# Nanobody substitutions against a Niabella acylphosphatase-like protein

The target is an acylphosphatase-like domain-containing protein from Niabella.

Target sequence: MITIEISIKGAPVHAAILEQLEQKARELSITGTLTRNSDGTSVLLSSGTEADVTNYVNWFENLSRQQGFRPEVKNIAFKAFYKFSVS

Starting nanobody, the first reference (numbered sequentially): QVQLAETGGGLVQPGGARTLSCAASESIVRNNVMGWYRQAPGKPRELVAEIGFFSKTKYGDSLKGRFTISRDNAANTVNLQMNNLAPEDTALYYCNARRPFRSDGPHYWGQGTQVTVSS

The two are predicted to dock like this:
């Protein structure tokens, strides 16, 4: 089990994209959070097995290219979440 | 099974250019940090270039912008464009794959392809 933090910059995360993030997280057994900051950036926390997180990040890479996001990725200490939540 | 196969090596004149290609097993390129390393006789293996998620690249310090790594996730290939080659670039060049989120995880290696730059 690992947790990856992705800082999303370059473009805002709109409601339709939030739904895609949540749906894909459910499909890949990813838990975590998406938090939208007042400065227009967002932070995506993704927890799961290394394989599941890798698949989620691979999918997110394609979405980021389409949306013009400038993501920054780092590993953080594992954090357990009950589900994937948006705030 | 991770399988990596390099092509494109050979003899090159100084100042010349060459593209190395690495064919990888299905899904390997899109799911890993892919890279090129080189080893000259009697020297340690050194990083040439790597490419990861979001097309983030890193290059070895001694290359002076002469080399460019790229990938094609659909074709499962990673390429190294080498320009302005010099005799000191003579080495065995290896394709490499490593896990994207662990710096201390296992590396997977190809057999290597020889690049020889002769005057």
């Amino acid at each position: 089990m690992i947790t990856i933090e992705i800082s999303i910059k370059g473009a805002p995360v709109h409601a339709a994209i939030l739904e895609q993030l949540e749906q894909k997280a459910r499909e890949l057994s990813i838990t975590g959070t998406l938090t939208r900051n007042s400065d227009g950036t967002s932070v995506l926390l993704s927890s799961g097995t290394e394989a599941d997180v890798t698949n989620y990040v691979n999918w997110f890479e394609n979405l980021s290219r389409q949306q013009g996001f400038r993501p920054e990725v780092k590993n953080i200490a594992f954090k357990a979440f009950y589900k994937f939540s948006v705030s | 099974q991770v399988q990596l196969a390099e092509t494109g090596g050979g003899l090159v004149q100084p100042g010349g250019a060459r593209t190395l290609s690495c064919a990888a097993s299905e899904s390997i390129v899109r799911n890993n940090v892919m890279g090129w390393y080189r080893q000259a006789p009697g020297k340690p293996r050194e990083l040439v270039a790597e490419i990861g998620f979001f097309s983030k690249t890193k290059y070895g310090d001694s290359l002076k912008g002469r080399f460019t790594i790229s990938r094609d996730n659909a074709a499962n290939t990673v390429n190294l464009q080498m320009n302005n080659l010099a005799p000191e670039d003579t080495a065995l060049y290896y394709c490499n794959a490593r896990r994207p989120f662990r710096s201390d995880g296992p590396h997977y290696w190809g057999q290597g392809t020889q690049v020889t730059v002769s005057s």

All structures and binding outcomes here are computed predictions, and none comes from an assay.

## Round 1: N31W, F53L

With N31W in CDR1 and F53L in CDR2, would the nanobody lose grip?

Result: Yes, its predicted grip loosens greatly, and no reliable pose emerges. In the reference, N31 touches the target's T54 and hydrogen-bonds to its N58, while F53 rests on helix residues V57 and N58. Tryptophan may be too bulky, or leucine a poor replacement for the flat ring.

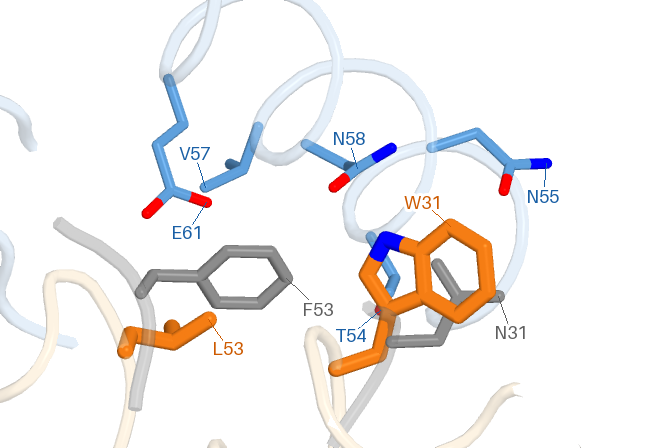
N31W and F53L near the target's T54, V57 and N58, with old side chains gray, new ones orange and target residues blue. The close-ups each come from a single predicted structure, whose polar contacts are dashed; the text goes by what most predictions agree on, which may be fewer bonds.

## Round 2: F101D

Does F101D, in CDR3, undermine what the reference does well?

Result: Yes, it severely undermines predicted binding. F101 lies against the target's I2, I4, T54 and V57, and its backbone hydrogen-bonds to the target's N75. The variant cannot be placed confidently, probably because a small, charged aspartate suits this largely hydrophobic patch poorly.

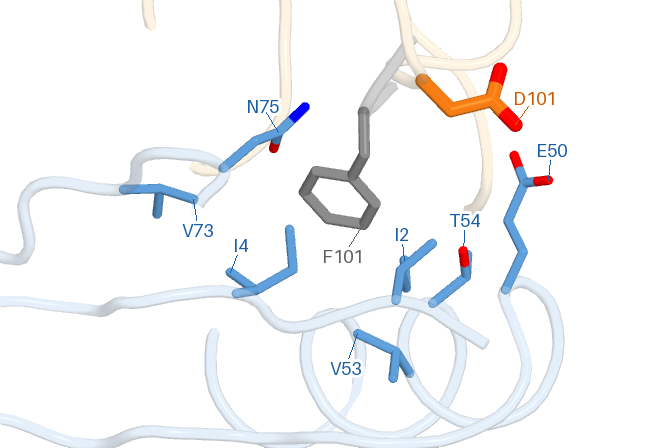
F101D laid onto the reference pose, near the target's I2, I4 and N75.

## Round 3: N31K, G52Y

Should N31K in CDR1 with G52Y in CDR2 be considered a downgrade?

Result: No, it is a predicted upgrade and becomes the reference. K31 keeps contact with the target's T54 but hydrogen-bonds to N55 instead of N58, a switch that lysine's reach may allow. G52 grazed the target's E61, whereas Y52 has no lasting partner. The binder's F53 leaves the target's N58, and its framework R71 loses a salt bridge to E61, so the contacts do not fully explain the gain.

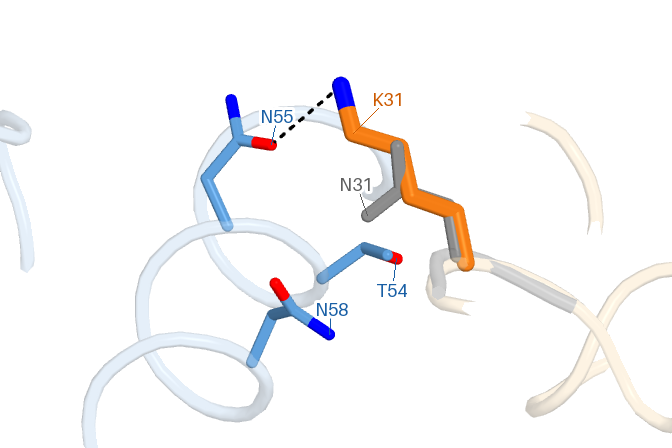
N31K beside the target's T54, N55 and N58.

## Round 4: R30K, K31N, V33A, S55G

If R30K, K31N and V33A were made in CDR1, with S55G in CDR2, would binding suffer?

Result: Yes, predicted binding suffers badly, leaving no trustworthy pose. R30 lay against the target's N58, and K31 hydrogen-bonded to its N55. V33 and S55 had little or no target contact, though trimming them could alter the loops' shape. No single substitution can be blamed.

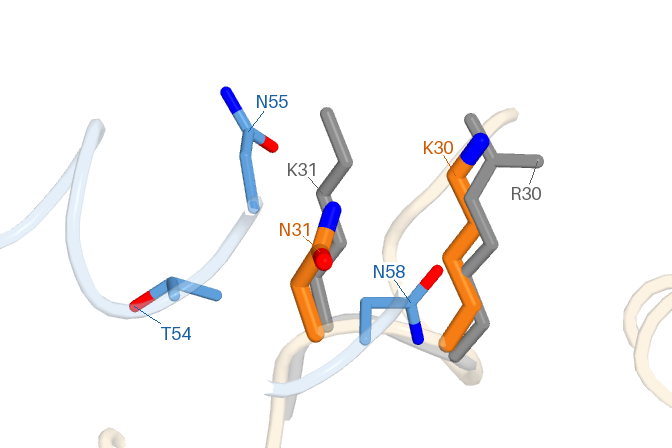
K31N and R30K laid onto the reference pose, near the target's T54, N55 and N58.

## Round 5: R30L

What's the verdict on R30L, in CDR1?

Result: Unfavourable, with weaker predicted binding. Like arginine, leucine rests against the target's N58 and keeps the backbone hydrogen bond to it. The contacts therefore do not explain the loss, although arginine's polar tip may suit these surroundings better.

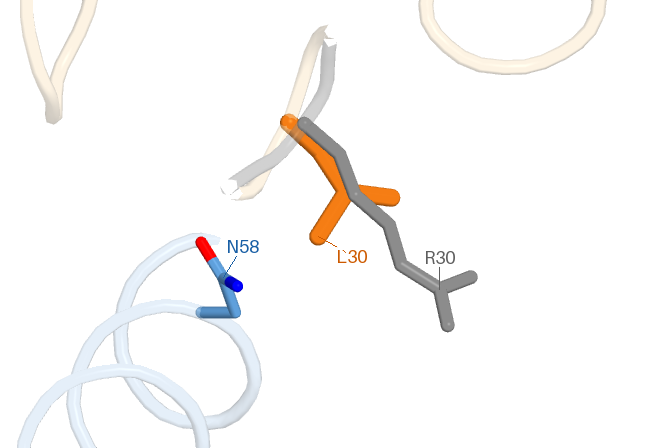
R30L beside the target's N58.

## Round 6: K31M, F54Y, F101Y, R102M

Would a variant with K31M (CDR1), F54Y (CDR2), F101Y and R102M (CDR3) lose grip?

Result: Yes, its modelled grip is far looser and its placement uncertain. Methionine cannot reproduce K31's hydrogen bond to the target's N55 or R102's salt bridge to its E50. The tyrosines add hydroxyls to rings in mostly nonpolar sites: F54 against the target's V57, F60, P71 and V73, and F101 against its I2 and I4. Any of these could matter.

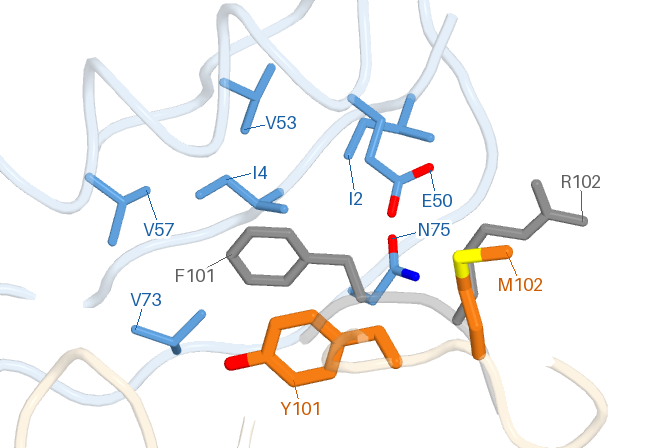
F101Y and R102M laid onto the reference pose, near the target's I2, I4 and E50.

## Round 7: I28V, Y52G, S55D, S103P

Do I28V (CDR1), Y52G and S55D (CDR2) and S103P (CDR3) undermine the reference's strengths?

Result: No, they build on them, with a large predicted gain, and this becomes the reference. V28, like I28, stays clear of the target. G52 and D55 only brush the target's E61, and P103 now brushes its N75.

Elsewhere, the binder's F53 regains the target's N58, and its R71 again pairs with E61, though close to the target's like-charged R65. Both restored contacts vanished when Y52 arrived, suggesting that glycine lets CDR2 sit better. Proline may also stiffen CDR3, but neither effect is isolated.

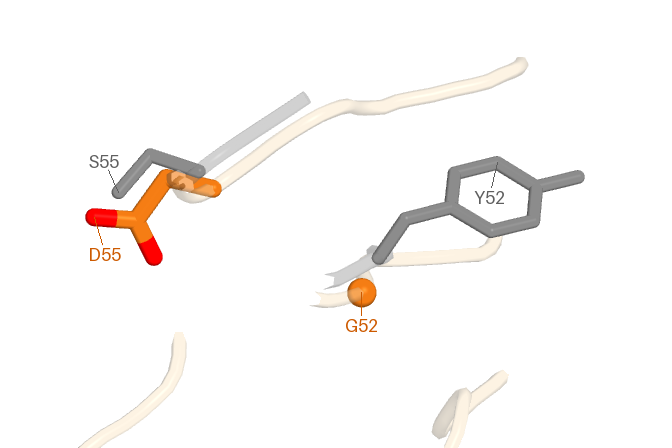
S55D and Y52G, with no target residue close enough to be drawn.

## Round 8: R30W, F53G, F54Y, R102G

Is the variant with R30W (CDR1), F53G and F54Y (CDR2) and R102G (CDR3) a downgrade?

Result: Yes, a steep predicted downgrade, with no dependable pose. The glycines remove side chains that lay against the target's helical surface: F53 at V57, N58 and E61, and R102 at E50. Tryptophan adds bulk by the target's N58, and tyrosine adds polarity by its F60. Their separate costs are unknown.

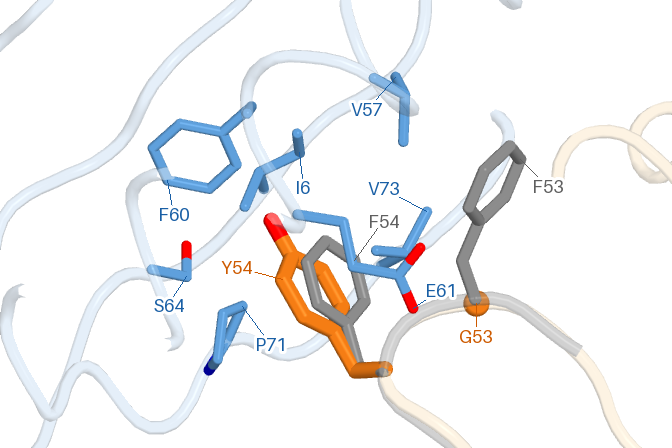
F54Y and F53G laid onto the reference pose, near the target's V57, F60 and E61.

## Round 9: R30L, F53Y

Would binding suffer with R30L in CDR1 and F53Y in CDR2?

Result: Yes, computed binding suffers greatly. L30 still touches the target's N58, while Y53 keeps V57 and E61 but loses N58. The binder's K31 also loses its hydrogen bond to the target's N55, and its F54 comes away from V57. The added hydroxyl may shift the loop, but R30L was already unfavourable alone.

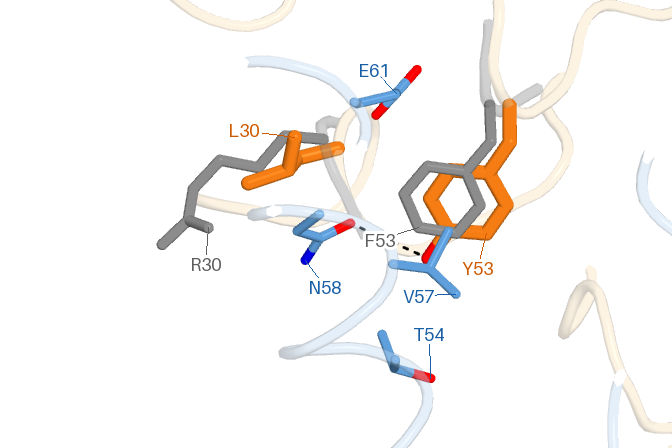
F53Y and R30L near the target's V57, N58 and E61.

## Round 10: R30Y, G52R, F54L, P100E

What's the verdict on R30Y (CDR1), G52R and F54L (CDR2) and P100E (CDR3)?

Result: Strongly unfavourable for predicted binding, and the pose is unresolved. Leucine may not fill F54's site between the target's F60, P71 and V73. Tyrosine replaces the arginine at the target's N58, and new charges appear where G52 and P100 only skimmed its E61 and T54. The cause cannot be narrowed further.

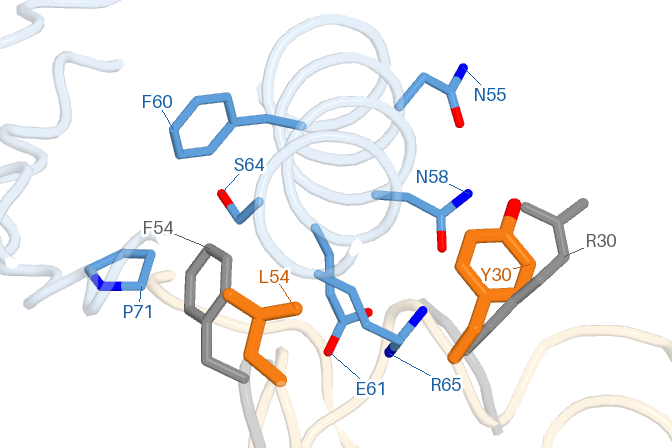
F54L and R30Y laid onto the reference pose, near the target's N58, F60 and P71.

## Round 11: R30K, F101N

Would R30K in CDR1 with F101N in CDR3 cost the nanobody its grip?

Result: Yes, the predicted grip loosens sharply, and no convincing pose remains. Lysine keeps the charge of R30, which touched the target's N58. Asparagine is the more drastic change, since F101 covered the target's I2, I4, V53, T54, V57 and V73. Together with round 2, this suggests that small polar residues suit the patch poorly even when uncharged, although R30K may contribute.

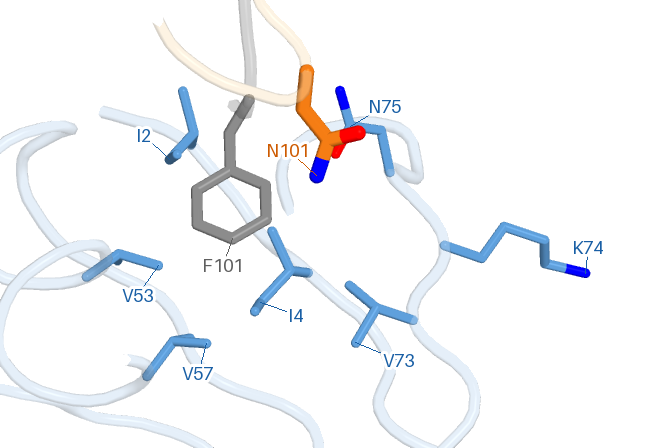
F101N laid onto the reference pose, near the target's I2, I4, V53 and V57.

## Round 12: F53H, F54H

Do F53H and F54H, in CDR2, undermine what the reference does well?

Result: Yes, they heavily undermine predicted binding, and the model finds no secure placement. Both phenylalanines lay against the target's V57 and E61, with F54 also reaching F60, P71 and V73. Histidine is aromatic but smaller and more polar, so a ring alone is apparently not enough for this pair.

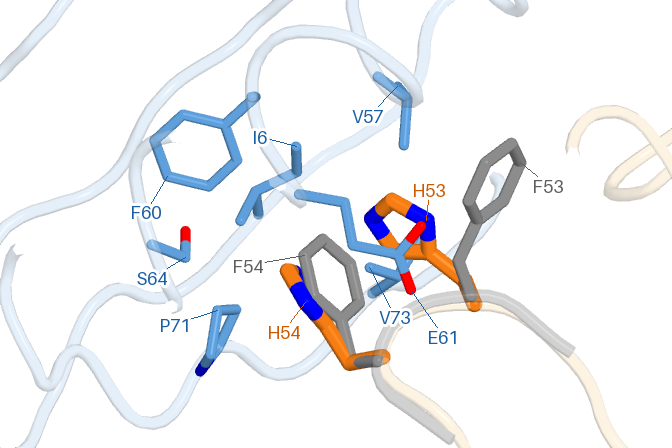
F54H and F53H laid onto the reference pose, near the target's V57, F60 and V73.

## Round 13: K31Y, G52Y, D55H, P103Y

Should K31Y (CDR1), G52Y and D55H (CDR2) and P103Y (CDR3) count as a downgrade?

Result: Yes, a major predicted downgrade, without a reliable pose. K31Y removes the lysine that hydrogen-bonded to the target's N55. The other substitutions add rings where smaller residues only grazed the target's E61 or N75. Crowding is plausible, though Y52 was accommodated in round 3.

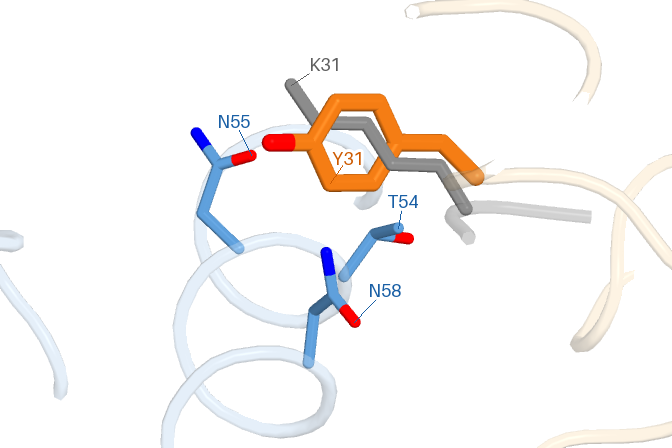
K31Y near the target's T54, N55 and N58.

## Round 14: R30T, G52H, F53I, F54N

If R30T were made in CDR1, with G52H, F53I and F54N in CDR2, would binding suffer?

Result: Yes, expected binding falls steeply, and the pose is doubtful. Both rings covering the target's V57 disappear, and polar asparagine seems ill suited to F54's hydrophobic site. Shortening R30 by the target's N58 and enlarging G52 by its E61 may add to the loss.

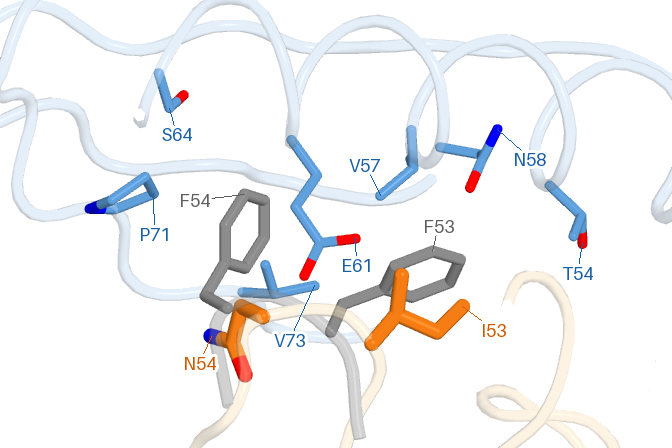
F54N and F53I laid onto the reference pose, near the target's V57, E61 and V73.

## Round 15: G52N, F53L, D55P, P103F

What's the verdict on G52N, F53L and D55P in CDR2, with P103F in CDR3?

Result: Very unfavourable, with much weaker predicted binding and no settled pose. Leucine replaces the ring that lay along the target's V57, N58 and E61. The other positions had only marginal contacts, but removing glycine and adding or removing proline could reshape both loops.

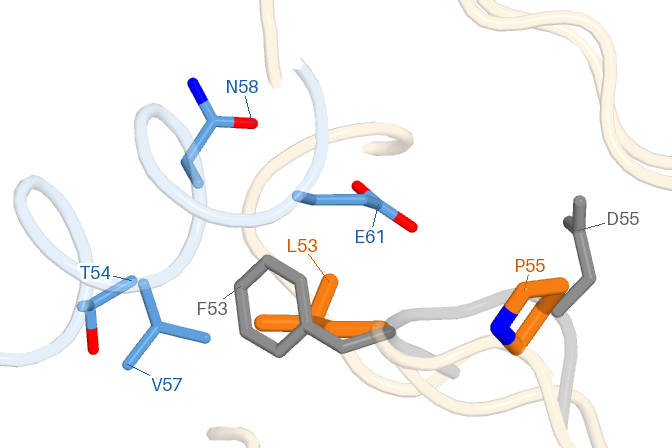
F53L and D55P laid onto the reference pose, near the target's V57, N58 and E61.

## Round 16: R30S, F54T

With R30S in CDR1 and F54T in CDR2, would the nanobody lose grip?

Result: Yes, its computed grip is far looser, and its position is unclear. Serine offers less surface than arginine to the target's N58. Threonine probably leaves much of F54's site around the target's V57, F60, P71 and V73 empty.

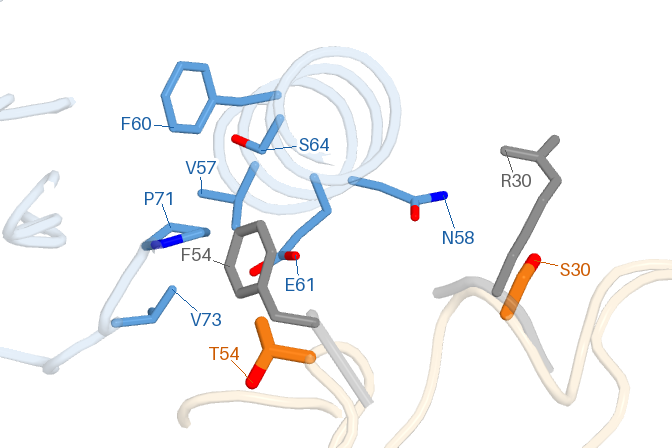
R30S and F54T near the target's N58, F60 and V73.

## Round 17: P100F

Does P100F, in CDR3, undermine the reference's strengths?

Result: No, it builds on them, improving predicted binding, and is kept. P100 only skimmed the target's T54. F100 lies against the target's strand residues I4, V73, K74 and N75, with a backbone hydrogen bond to N75. The ring adds hydrophobic coverage, and unlike proline, phenylalanine has a backbone NH available for bonding.

Other binder residues adjust: R30 gains a hydrogen bond to the target's N55, F54 reaches I6 and F101 reaches E50. Meanwhile K31 loses its bond to N55, F53 leaves N58 and F101 leaves V57. The new strand contacts presumably outweigh these losses.

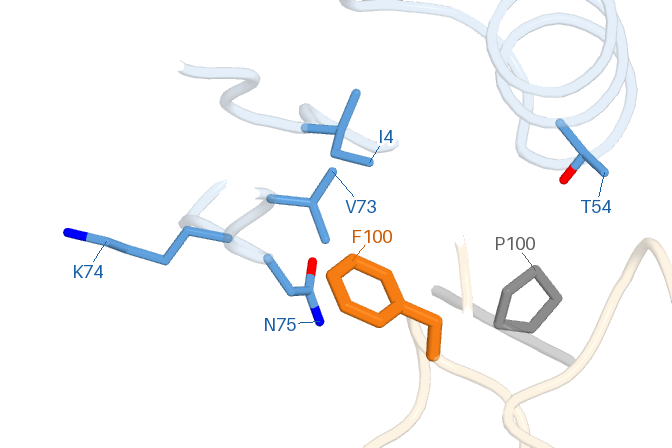
P100F near the target's I4, V73, K74 and N75.

## What this target wants from a binder

The best design overall carries I28V, N31K, S55D, P100F and S103P. It is predicted to bind far better than the start, with a confidently modelled interface.

Final sequence: QVQLAETGGGLVQPGGARTLSCAASESVVRKNVMGWYRQAPGKPRELVAEIGFFDKTKYGDSLKGRFTISRDNAANTVNLQMNNLAPEDTALYYCNARRFFRPDGPHYWGQGTQVTVSS

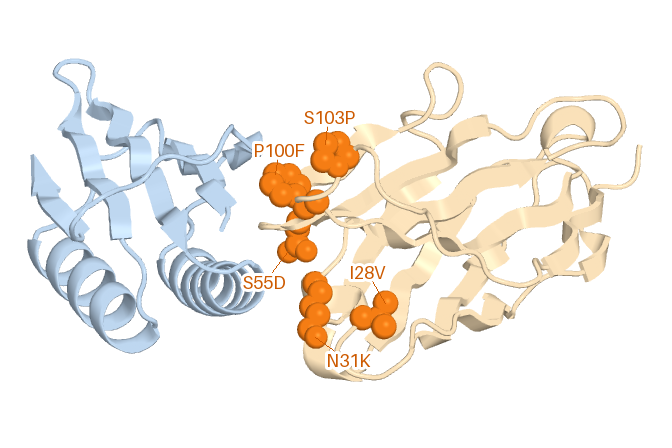
The final complex, with the target pale blue, the binder pale orange and side chains that differ from the start as orange spheres.

The predictions favour large hydrophobic rings where the target's helical surface meets its strands. In CDR2, F53 covers the target's V57 and V73, while F54 sits among I6, V57, F60, P71 and V73. In CDR3, F100 lies along the target's V73 to N75, and F101 covers I2, I4 and V53. The backbones of F54 and F100 add hydrogen bonds to the target's E61 and N75, respectively.

Around this core, the models favour polar and charged side chains. The binder's R30 hydrogen-bonds to the target's N55 and N58, and its K31 rests on T54. Salt bridges join the binder's R99 and R102 to the target's E50, its R71 to E61, and its D55 to R65.

The predictions argue against aspartate at binder position 101 and leucine at 30, each tested alone. They also disfavour replacing F53 or F54, even with tyrosine, and lean towards glycine at 52, though that evidence comes only from combined substitutions.